# Fitting a nanobody to the strands of a DUF6299 domain

How does a binder grip a surface that offers mostly hydrocarbon and bare backbone? The site on this DUF6299 domain-containing protein, from an unclassified Streptomyces, consists of strands where glycines and alanines lie beside larger nonpolar residues, with little charge to guide a partner. Every structure and outcome here is computed, and no binding has been measured.

Target sequence: MPLRPVLGALGAAAAAVLALSTPATAAPDANLTIDQTARLSADGTVTVYGTYRCFDANGLVFVGAAISQDPSATRYGIGGTRAVCDGAYHRWHNSGTVTPNRLTPGPARVEAALVELSSHNGLPLPDIHATRHRDVVLVAD

Starting nanobody: QVQLQESGGGLVQPGGSLRLSCAASGSISSFTYNGWYRQPPGKQREWVATIMIFNIIAYADSVKGRFAISRDNAKNTVYLQMNDLKPEDTAVYYCNAKERRRLSWGQGTQVTVSS

Computed backbone of the complex, before any changes:
């Protein structure tokens, strides 16, 4: 029990930096991640970063994100970035301006999603493929 | 049940501008996706623009840079600003909205771009 399962997990995990750190924890969705640090500029522009991977999309795919600092307060949508669904990992970042600027440096929560405009009866309509939430640190530029 | 009403269509010269409105009846608290579509004469309905969760905005290539979708939650209205209009933009324009699991369509407004 103690040693044989560890061999495969420890030796083979060269490509997956942090997603394979704990064998007892359900793996997070490695297809969408959020970096721990987000940026806040003086004009209220917020930038959020991460990675994604998607496959064989038939339509337009986007990584979208929103940020908040009060769990009971409004989430601020910070737009979407076009995704490339070729099965490789890519970095994403989204920038958006919050007006009025209520965000301050410090703890924040980010939500992110992969969204596809999929064909429904020949018309593109949104489908959400993946979601991720993470507590992050919003740092001043 | 949300009902949608388009307005703002009409006849305009090439290079002109129009703003379409899509007013929603009832509550919009579950109003999550809004789109604009068009049906040119004798052709299938085609996608124009969508505003999605997190303010993800997407445009068809044929209108990118000329059209702008926006939303005014206080007025329960979605807009399509159309600039630099071309004859190929002639169509009946439809809005839609998704409320939870229900997709609703408007009845359409005619846009005609003619010299």
């Amino acid at each position: 029990m103690p040693l044989r399962p560890v061999l495969g997990a420890l030796g083979a995990a060269a490509a997956a930096v942090l997603a394979l750190s704990t064998p007892a924890t359900a793996a997070p969705d490695a297809n969408l991640t959020i970096d721990q640090t987000a940026r806040l500029s003086a004009d209220g522009t917020v930038t959020v970063y991460g990675t994604y991977r998607c496959f064989d999309a038939n339509g337009l795919v986007f990584v979208g994100a929103a940020i908040s600092q009060d769990p009971s307060a409004t989430r601020y949508g910070i737009g979407g970035t076009r995704a490339v669904c070729d099965g490789a990992y890519h970095r994403w970042h989204n920038s958006g301006t919050v007006t009025p600027n209520r965000l301050t440096p410090g703890p924040a929560r980010v939500e992110a999603a992969l969204v596809e405009l999929s064909s429904h009866n020949g018309l593109p309509l949104p489908d959400i493929h993946a979601t991720r939430h993470r507590d992050v640190v919003l740092v001043a530029d | 049940q949300v009902q949608l009403q388009e307005s703002g269509g009409g006849l305009v010269q090439p290079g002109g501008s129009l703003r379409l409105s899509c007013a929603a009846s009832g509550s919009i608290s579950s109003f999550t996706y809004n789109g604009w579509y068009r049906q040119p004469p004798g052709k299938q309905r085609e996608w124009v623009a969508t505003i999605m969760i997190f303010n993800i905005i997407a445009y068809a290539d044929s209108v990118k840079g000329r059209f702008a979708i926006s939303r005014d939650n206080a007025k329960n209205t979605v807009y399509l600003q159309m600039n630099d209009l071309k004859p190929e933009d002639t169509a009946v324009y439809y809005c839609n909205a998704k409320e939870r699991r229900r997709l609703s369509w408007g009845q359409g407004t005619q846009v005609t771009v003619s010299s």

Numbering runs sequentially along each chain, without an antibody scheme. Each trial makes replacements in the baseline, the best binder so far, and is compared with it.

## Trial 1: Tyr33→Arg/Phe54→Leu/Asn55→Arg

In the binder's CDR1, Tyr33 rests on target Pro126. In CDR2, Phe54 covers target Gly64, Ala65, Ala66, Glu111 and Ala112 and shares a backbone hydrogen bond with Gly79, while binder Asn55 grazes nearby glycines.

The variant ranks far worse and cannot be placed confidently on the target, so contacts cannot say which replacement is responsible.

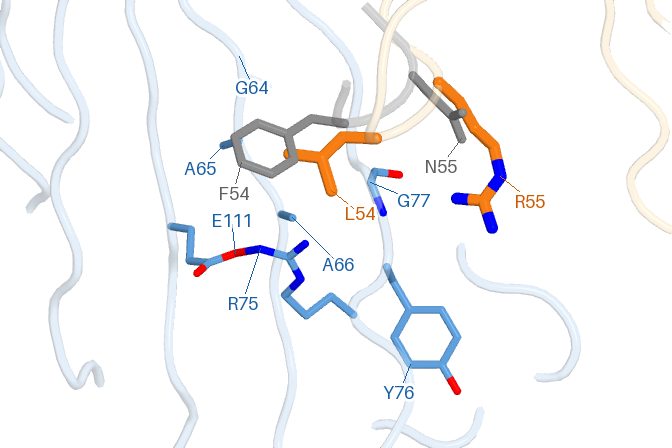
Phe54→Leu/Asn55→Arg on the earlier pose near target Gly64, Ala66 and Arg75, with old side chains gray, new ones orange and target residues blue. Here and below, any dashes link polar atoms that lie close in one sampled model; the text follows the consensus of the predictions, so the two can differ.

## Trial 2: Ile56→Asn

Binder Ile56, in CDR2, sits against target Phe62, Gly64, Gly80 and Val115. With asparagine there, the design underperforms heavily in silico.

The pose shifts, and Asn56 keeps only Gly64 of those partners while hydrogen-bonding to the target's Glu111 backbone. That bond apparently cannot repay the lost nonpolar packing.

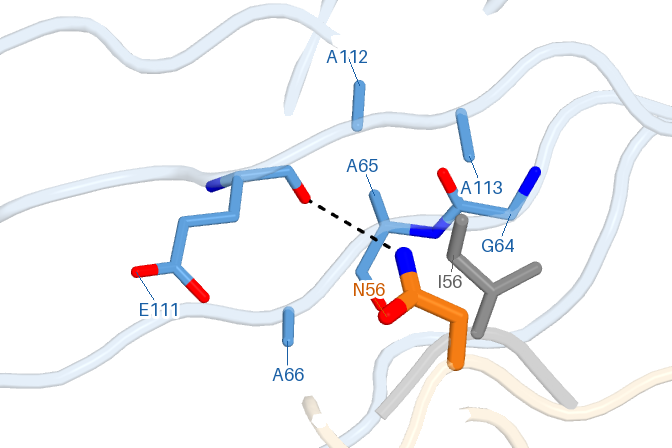
Ile56→Asn near target Gly64 and Glu111, with the old binder laid onto the new pose.

## Trial 3: Ile56→Thr

Threonine keeps isoleucine's β-branch but offers less hydrocarbon to target Phe62 and Val115. This design ranks worse.

Thr56 only brushes target Gly64, and binder Phe54 loses its backbone hydrogen bond. Branching alone seems insufficient to fill this space.

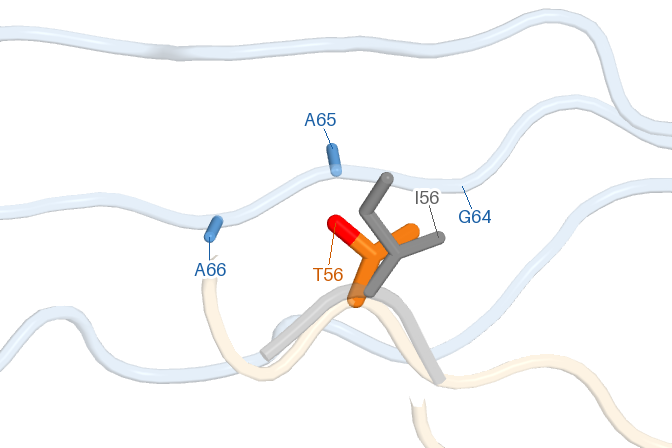
Ile56→Thr near target Gly64, Ala65 and Ala66, overlaid in the new pose.

## Trial 4: Thr50→Asp/Ile53→Gly

In CDR2, Thr50 contacts target Leu117, and Ile53 contacts target Val115 and Ile128. The pair of replacements ranks far worse.

No reliable pose emerges. Placing a charge beside leucine and deleting a nonpolar side chain could each be costly.

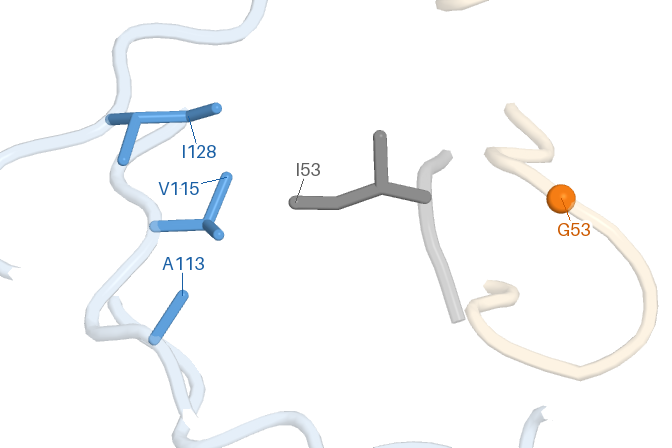
Ile53→Gly on the earlier pose, near target Ala113, Val115 and Ile128.

## Trial 5: Phe54→Gly

This replacement removes the binder ring lying over target Gly64, Ala65 and Ala66. It underperforms by a wide margin in silico.

Gly54 retains the backbone bond to target Gly79, but the ring's packing disappears and the binder moves. These small target residues probably leave room that a broad side chain must fill.

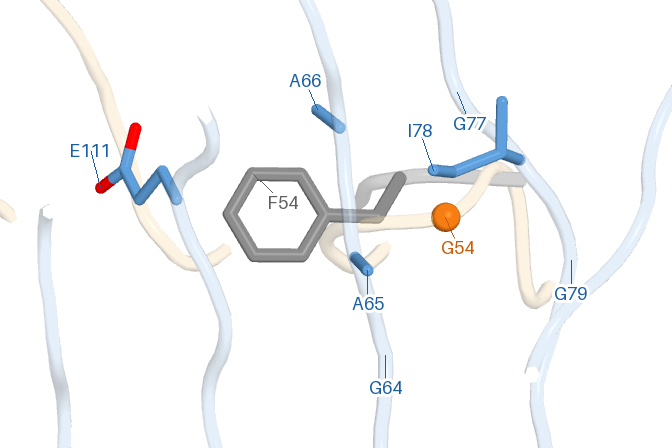
Phe54→Gly beside target Gly64, Ala65, Ala66 and Gly79.

## Trial 6: Phe54→His/Asn55→Asp

The same binder ring becomes smaller and polar, while Asn55, which skims target Gly77, Gly79 and Gly80, becomes acidic. The variant ranks about level, and the baseline stays.

In a shifted pose, His54 hydrogen-bonds to target Glu111, and both new residues meet target Arg75. These polar contacts may offset the lost packing.

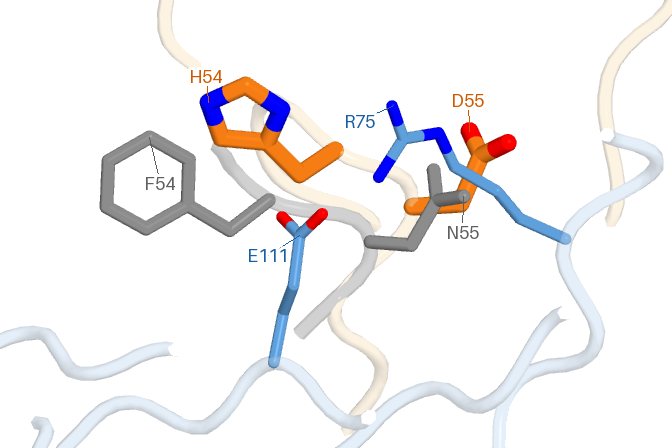
Phe54→His/Asn55→Asp near target Arg75 and Glu111, overlaid in the new pose.

## Trial 7: Lys98→Leu

Binder Lys98, in CDR3, has no consistent partner on the target. Leucine ranks better and enters the baseline.

Leu98 reaches target Pro126, plausibly extending the nonpolar interface over the proline ring. Elsewhere, binder Tyr37 trades its hydrogen bond to target Pro124 for packing, and binder Trp47 loses contact with target Leu60 and Leu117.

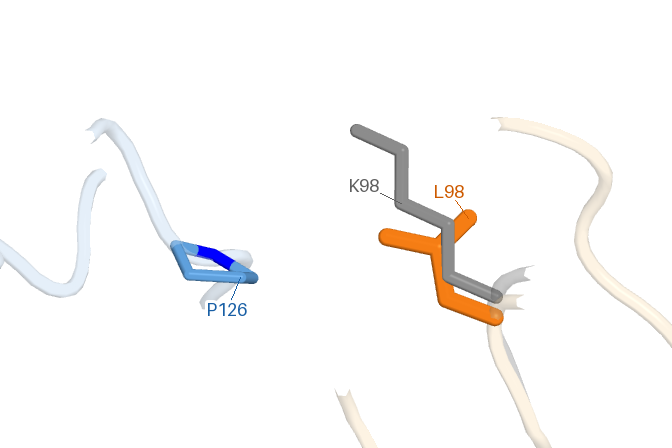
Lys98→Leu beside target Pro126.

## Trial 8: Phe54→Met/Ile56→Tyr

Binder Phe54, over the alanine-rich patch, becomes flexible, while Ile56, against target Phe62 and Val115, becomes aromatic. The result ranks far worse.

The binder repositions, leaving Met54 on target Gly79 and Tyr56 on target Leu60. Neither fills its predecessor's place, which likely explains their joint cost.

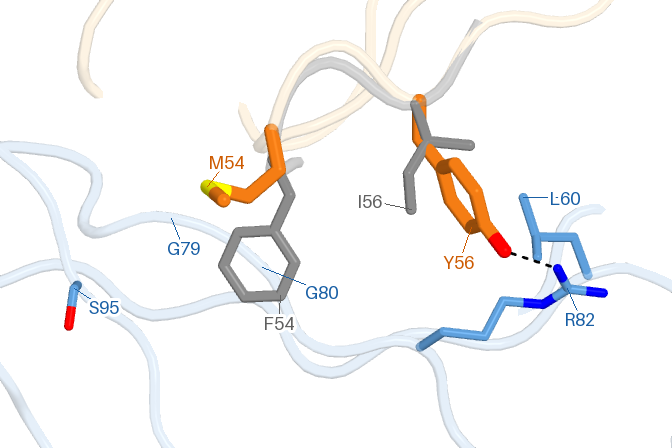
Phe54→Met/Ile56→Tyr near target Leu60 and Gly79, overlaid in the new pose.

## Trial 9: Tyr33→Leu/Phe54→Val/Leu98→Phe

In this baseline, Tyr33 touches target Leu125 and Pro126 and hydrogen-bonds to the Pro124 backbone. Binder Leu98 shares Pro126, and Phe54 covers its usual patch. Replacing all three underperforms severely in silico.

The pose is too uncertain to interpret. Losing the Phe54 ring is a suspect, given trial 5, but is not isolated here.

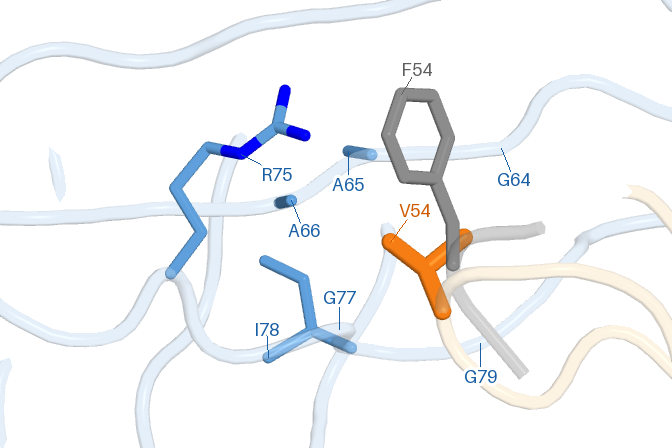
Phe54→Val on the earlier pose, near target Gly64, Ala65 and Ala66.

## Trial 10: Ser29→Ala

Ser29, in CDR1, makes no lasting target contact. The ranking is essentially unchanged, and serine stays.

Ala29 finds no partner either, suggesting that the hydroxyl matters little to this interface.

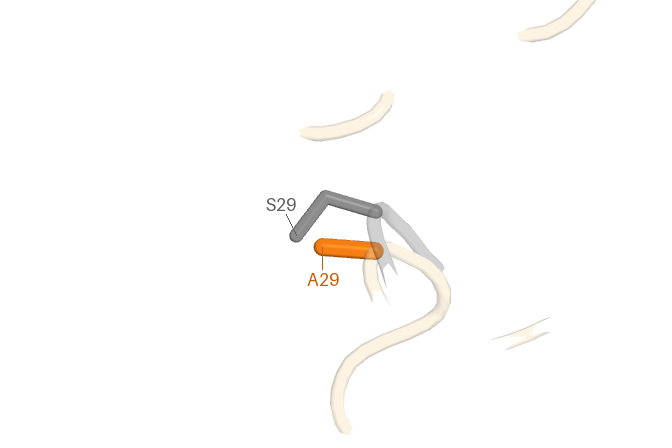
Ser29→Ala, with no target residue close enough to draw.

## Trial 11: Ile56→Leu/Ala58→Met

Binder Ile56 and Ala58 both lean on target Phe62. Moving the branch of one and lengthening the other ranks far worse.

The prediction settles on no trustworthy arrangement. Crowding around Phe62 is possible, from either replacement.

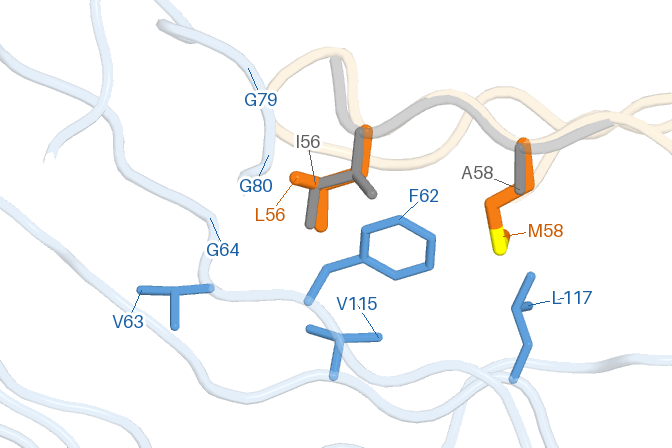
Ile56→Leu/Ala58→Met on the earlier pose, near target Phe62, Val115 and Leu117.

## Trial 12: Thr32→Gln/Tyr33→Ser

In CDR1, Thr32 lacks a steady contact, while Tyr33 engages target Pro124, Leu125 and Pro126. The variant outperforms the baseline in silico, and both replacements carry forward.

Ser33 still meets target Pro126, Gln32 grazes it, and binder Trp47 regains target Leu117. A smaller residue 33 may let the surrounding surface settle, though neither replacement is tested alone.

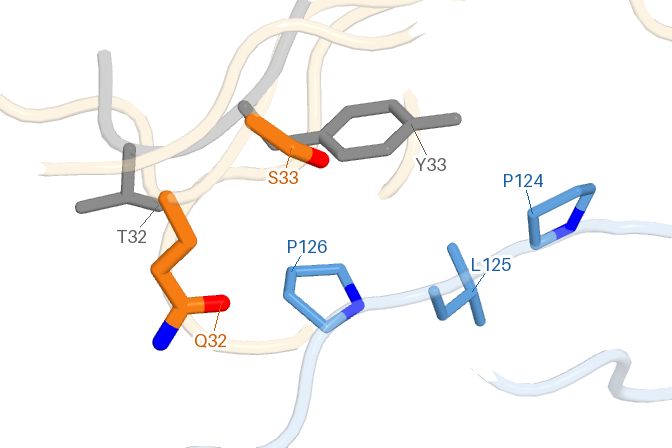
Thr32→Gln/Tyr33→Ser beside target Pro124, Leu125 and Pro126.

## Trial 13: Met52→Leu/Ile56→Phe

Met52, in CDR2, spans target Phe62, Leu117 and Pro126, sharing Phe62 with binder Ile56. This combination ranks far worse.

Leu52 moves to target Val115 as the pose changes. Phe56 keeps its predecessor's other partners but misses Val115, and binder Ile53 loses both of its own. The new shapes probably unseat the loop.

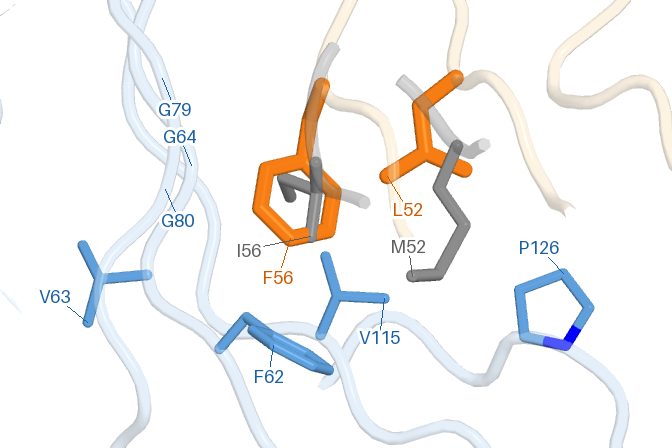
Met52→Leu/Ile56→Phe among target Phe62, Gly64, Val115 and Pro126.

## Trial 14: Asn34→Val/Asn55→Asp/Arg101→Gly

Asn34 in CDR1 and Arg101 in CDR3 have no regular target partners, and binder Asn55 lightly touches target Gly77, Gly79 and Gly80. The design ranks better, so all three replacements join the baseline.

Asp55 skims the same glycines, while Val34 and Gly101 gain no partners. The contacts do not explain the improvement.

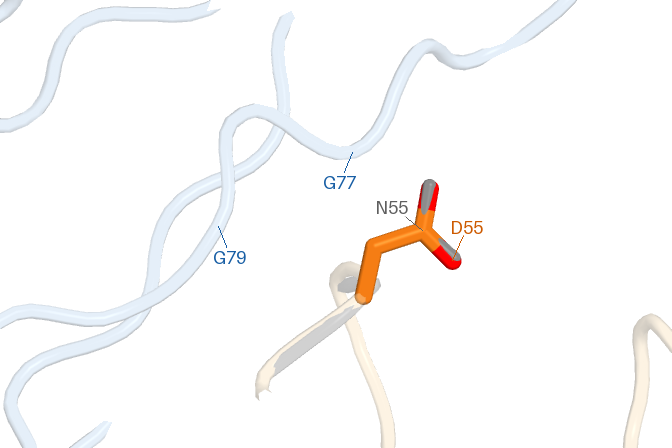
Asn55→Asp beside target Gly77 and Gly79.

## Trial 15: Ala58→Pro/Leu98→Phe

Binder Ala58 contacts target Phe62, and binder Leu98 contacts target Pro126. The variant underperforms in silico.

Pro58 switches to target Leu117, while Phe98 keeps Pro126 and adds target Leu125. Further contacts appear elsewhere, so more packing does not guarantee a better rank. Proline may strain the backbone, but its effect is not isolated.

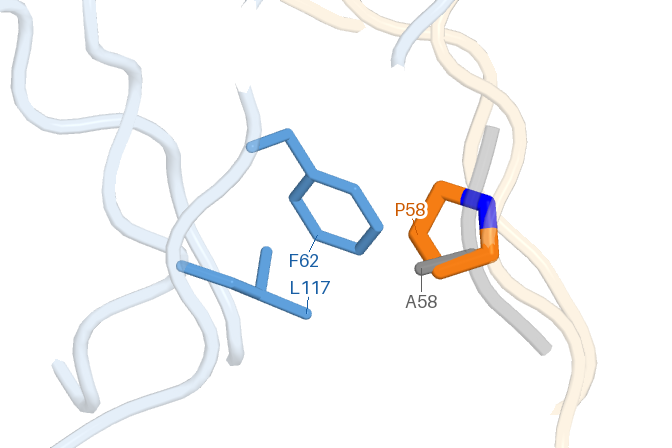
Ala58→Pro near target Phe62 and Leu117.

## Trial 16: Ile56→Phe

Binder Ile56 still lies against target Phe62, Gly64, Gly80 and Val115. Phenylalanine, now introduced alone, ranks far worse.

The ring keeps only Phe62 and Gly80, the pose shifts, and binder Phe54 loses its backbone bond to target Gly79. The extra bulk probably pushes CDR2 out of position.

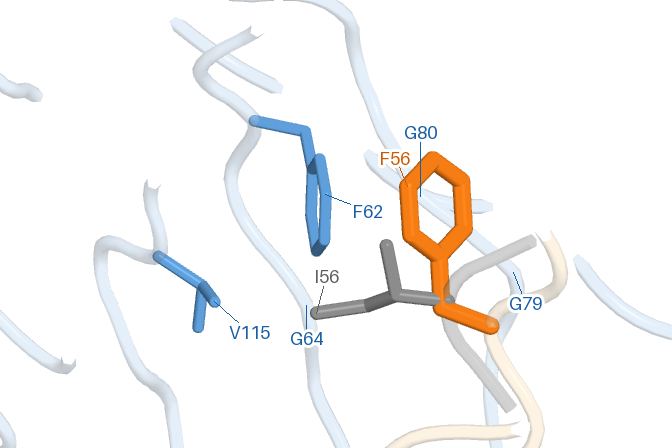
Ile56→Phe among target Phe62, Gly79, Gly80 and Val115.

## The resulting design

The best design comes from trial 14 and ranks far better than the start, with a confidently predicted interface. It carries Thr32→Gln/Tyr33→Ser/Asn34→Val/Asn55→Asp/Lys98→Leu/Arg101→Gly.

Final sequence: QVQLQESGGGLVQPGGSLRLSCAASGSISSFQSVGWYRQPPGKQREWVATIMIFDIIAYADSVKGRFAISRDNAKNTVYLQMNDLKPEDTAVYYCNALERGRLSWGQGTQVTVSS

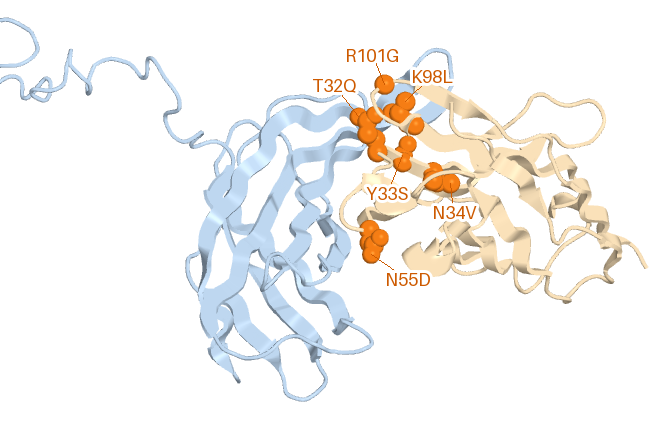
The whole final complex, with the target pale blue, the binder pale orange and side chains that differ from the start as orange spheres.

## What this target wants from a binder

The predictions favor a closely fitted, nonpolar CDR2. Binder position 56 prefers isoleucine against target Phe62 and Val115: asparagine, threonine and phenylalanine each rank lower as single replacements. Position 54 favors a ring, with phenylalanine covering the target's glycine and alanine patch; histidine holds level in another pose when paired with Asp55. Binder Met52, Ile53 and a small Ala58 complete this core.

Around target Leu123 to Pro126, the models place the framework aromatics Tyr37, Trp47 and Trp105, none of them varied here. Binder Leu98 on target Pro126 is the one gain traced to a single replacement, and a small Ser33 is favored alongside Gln32.

The predictions argue against stripping side chains from the CDR2 core or crowding it, and an added hydrogen bond or contact need not compensate. Every gain leaves that core intact and changes the residues around it.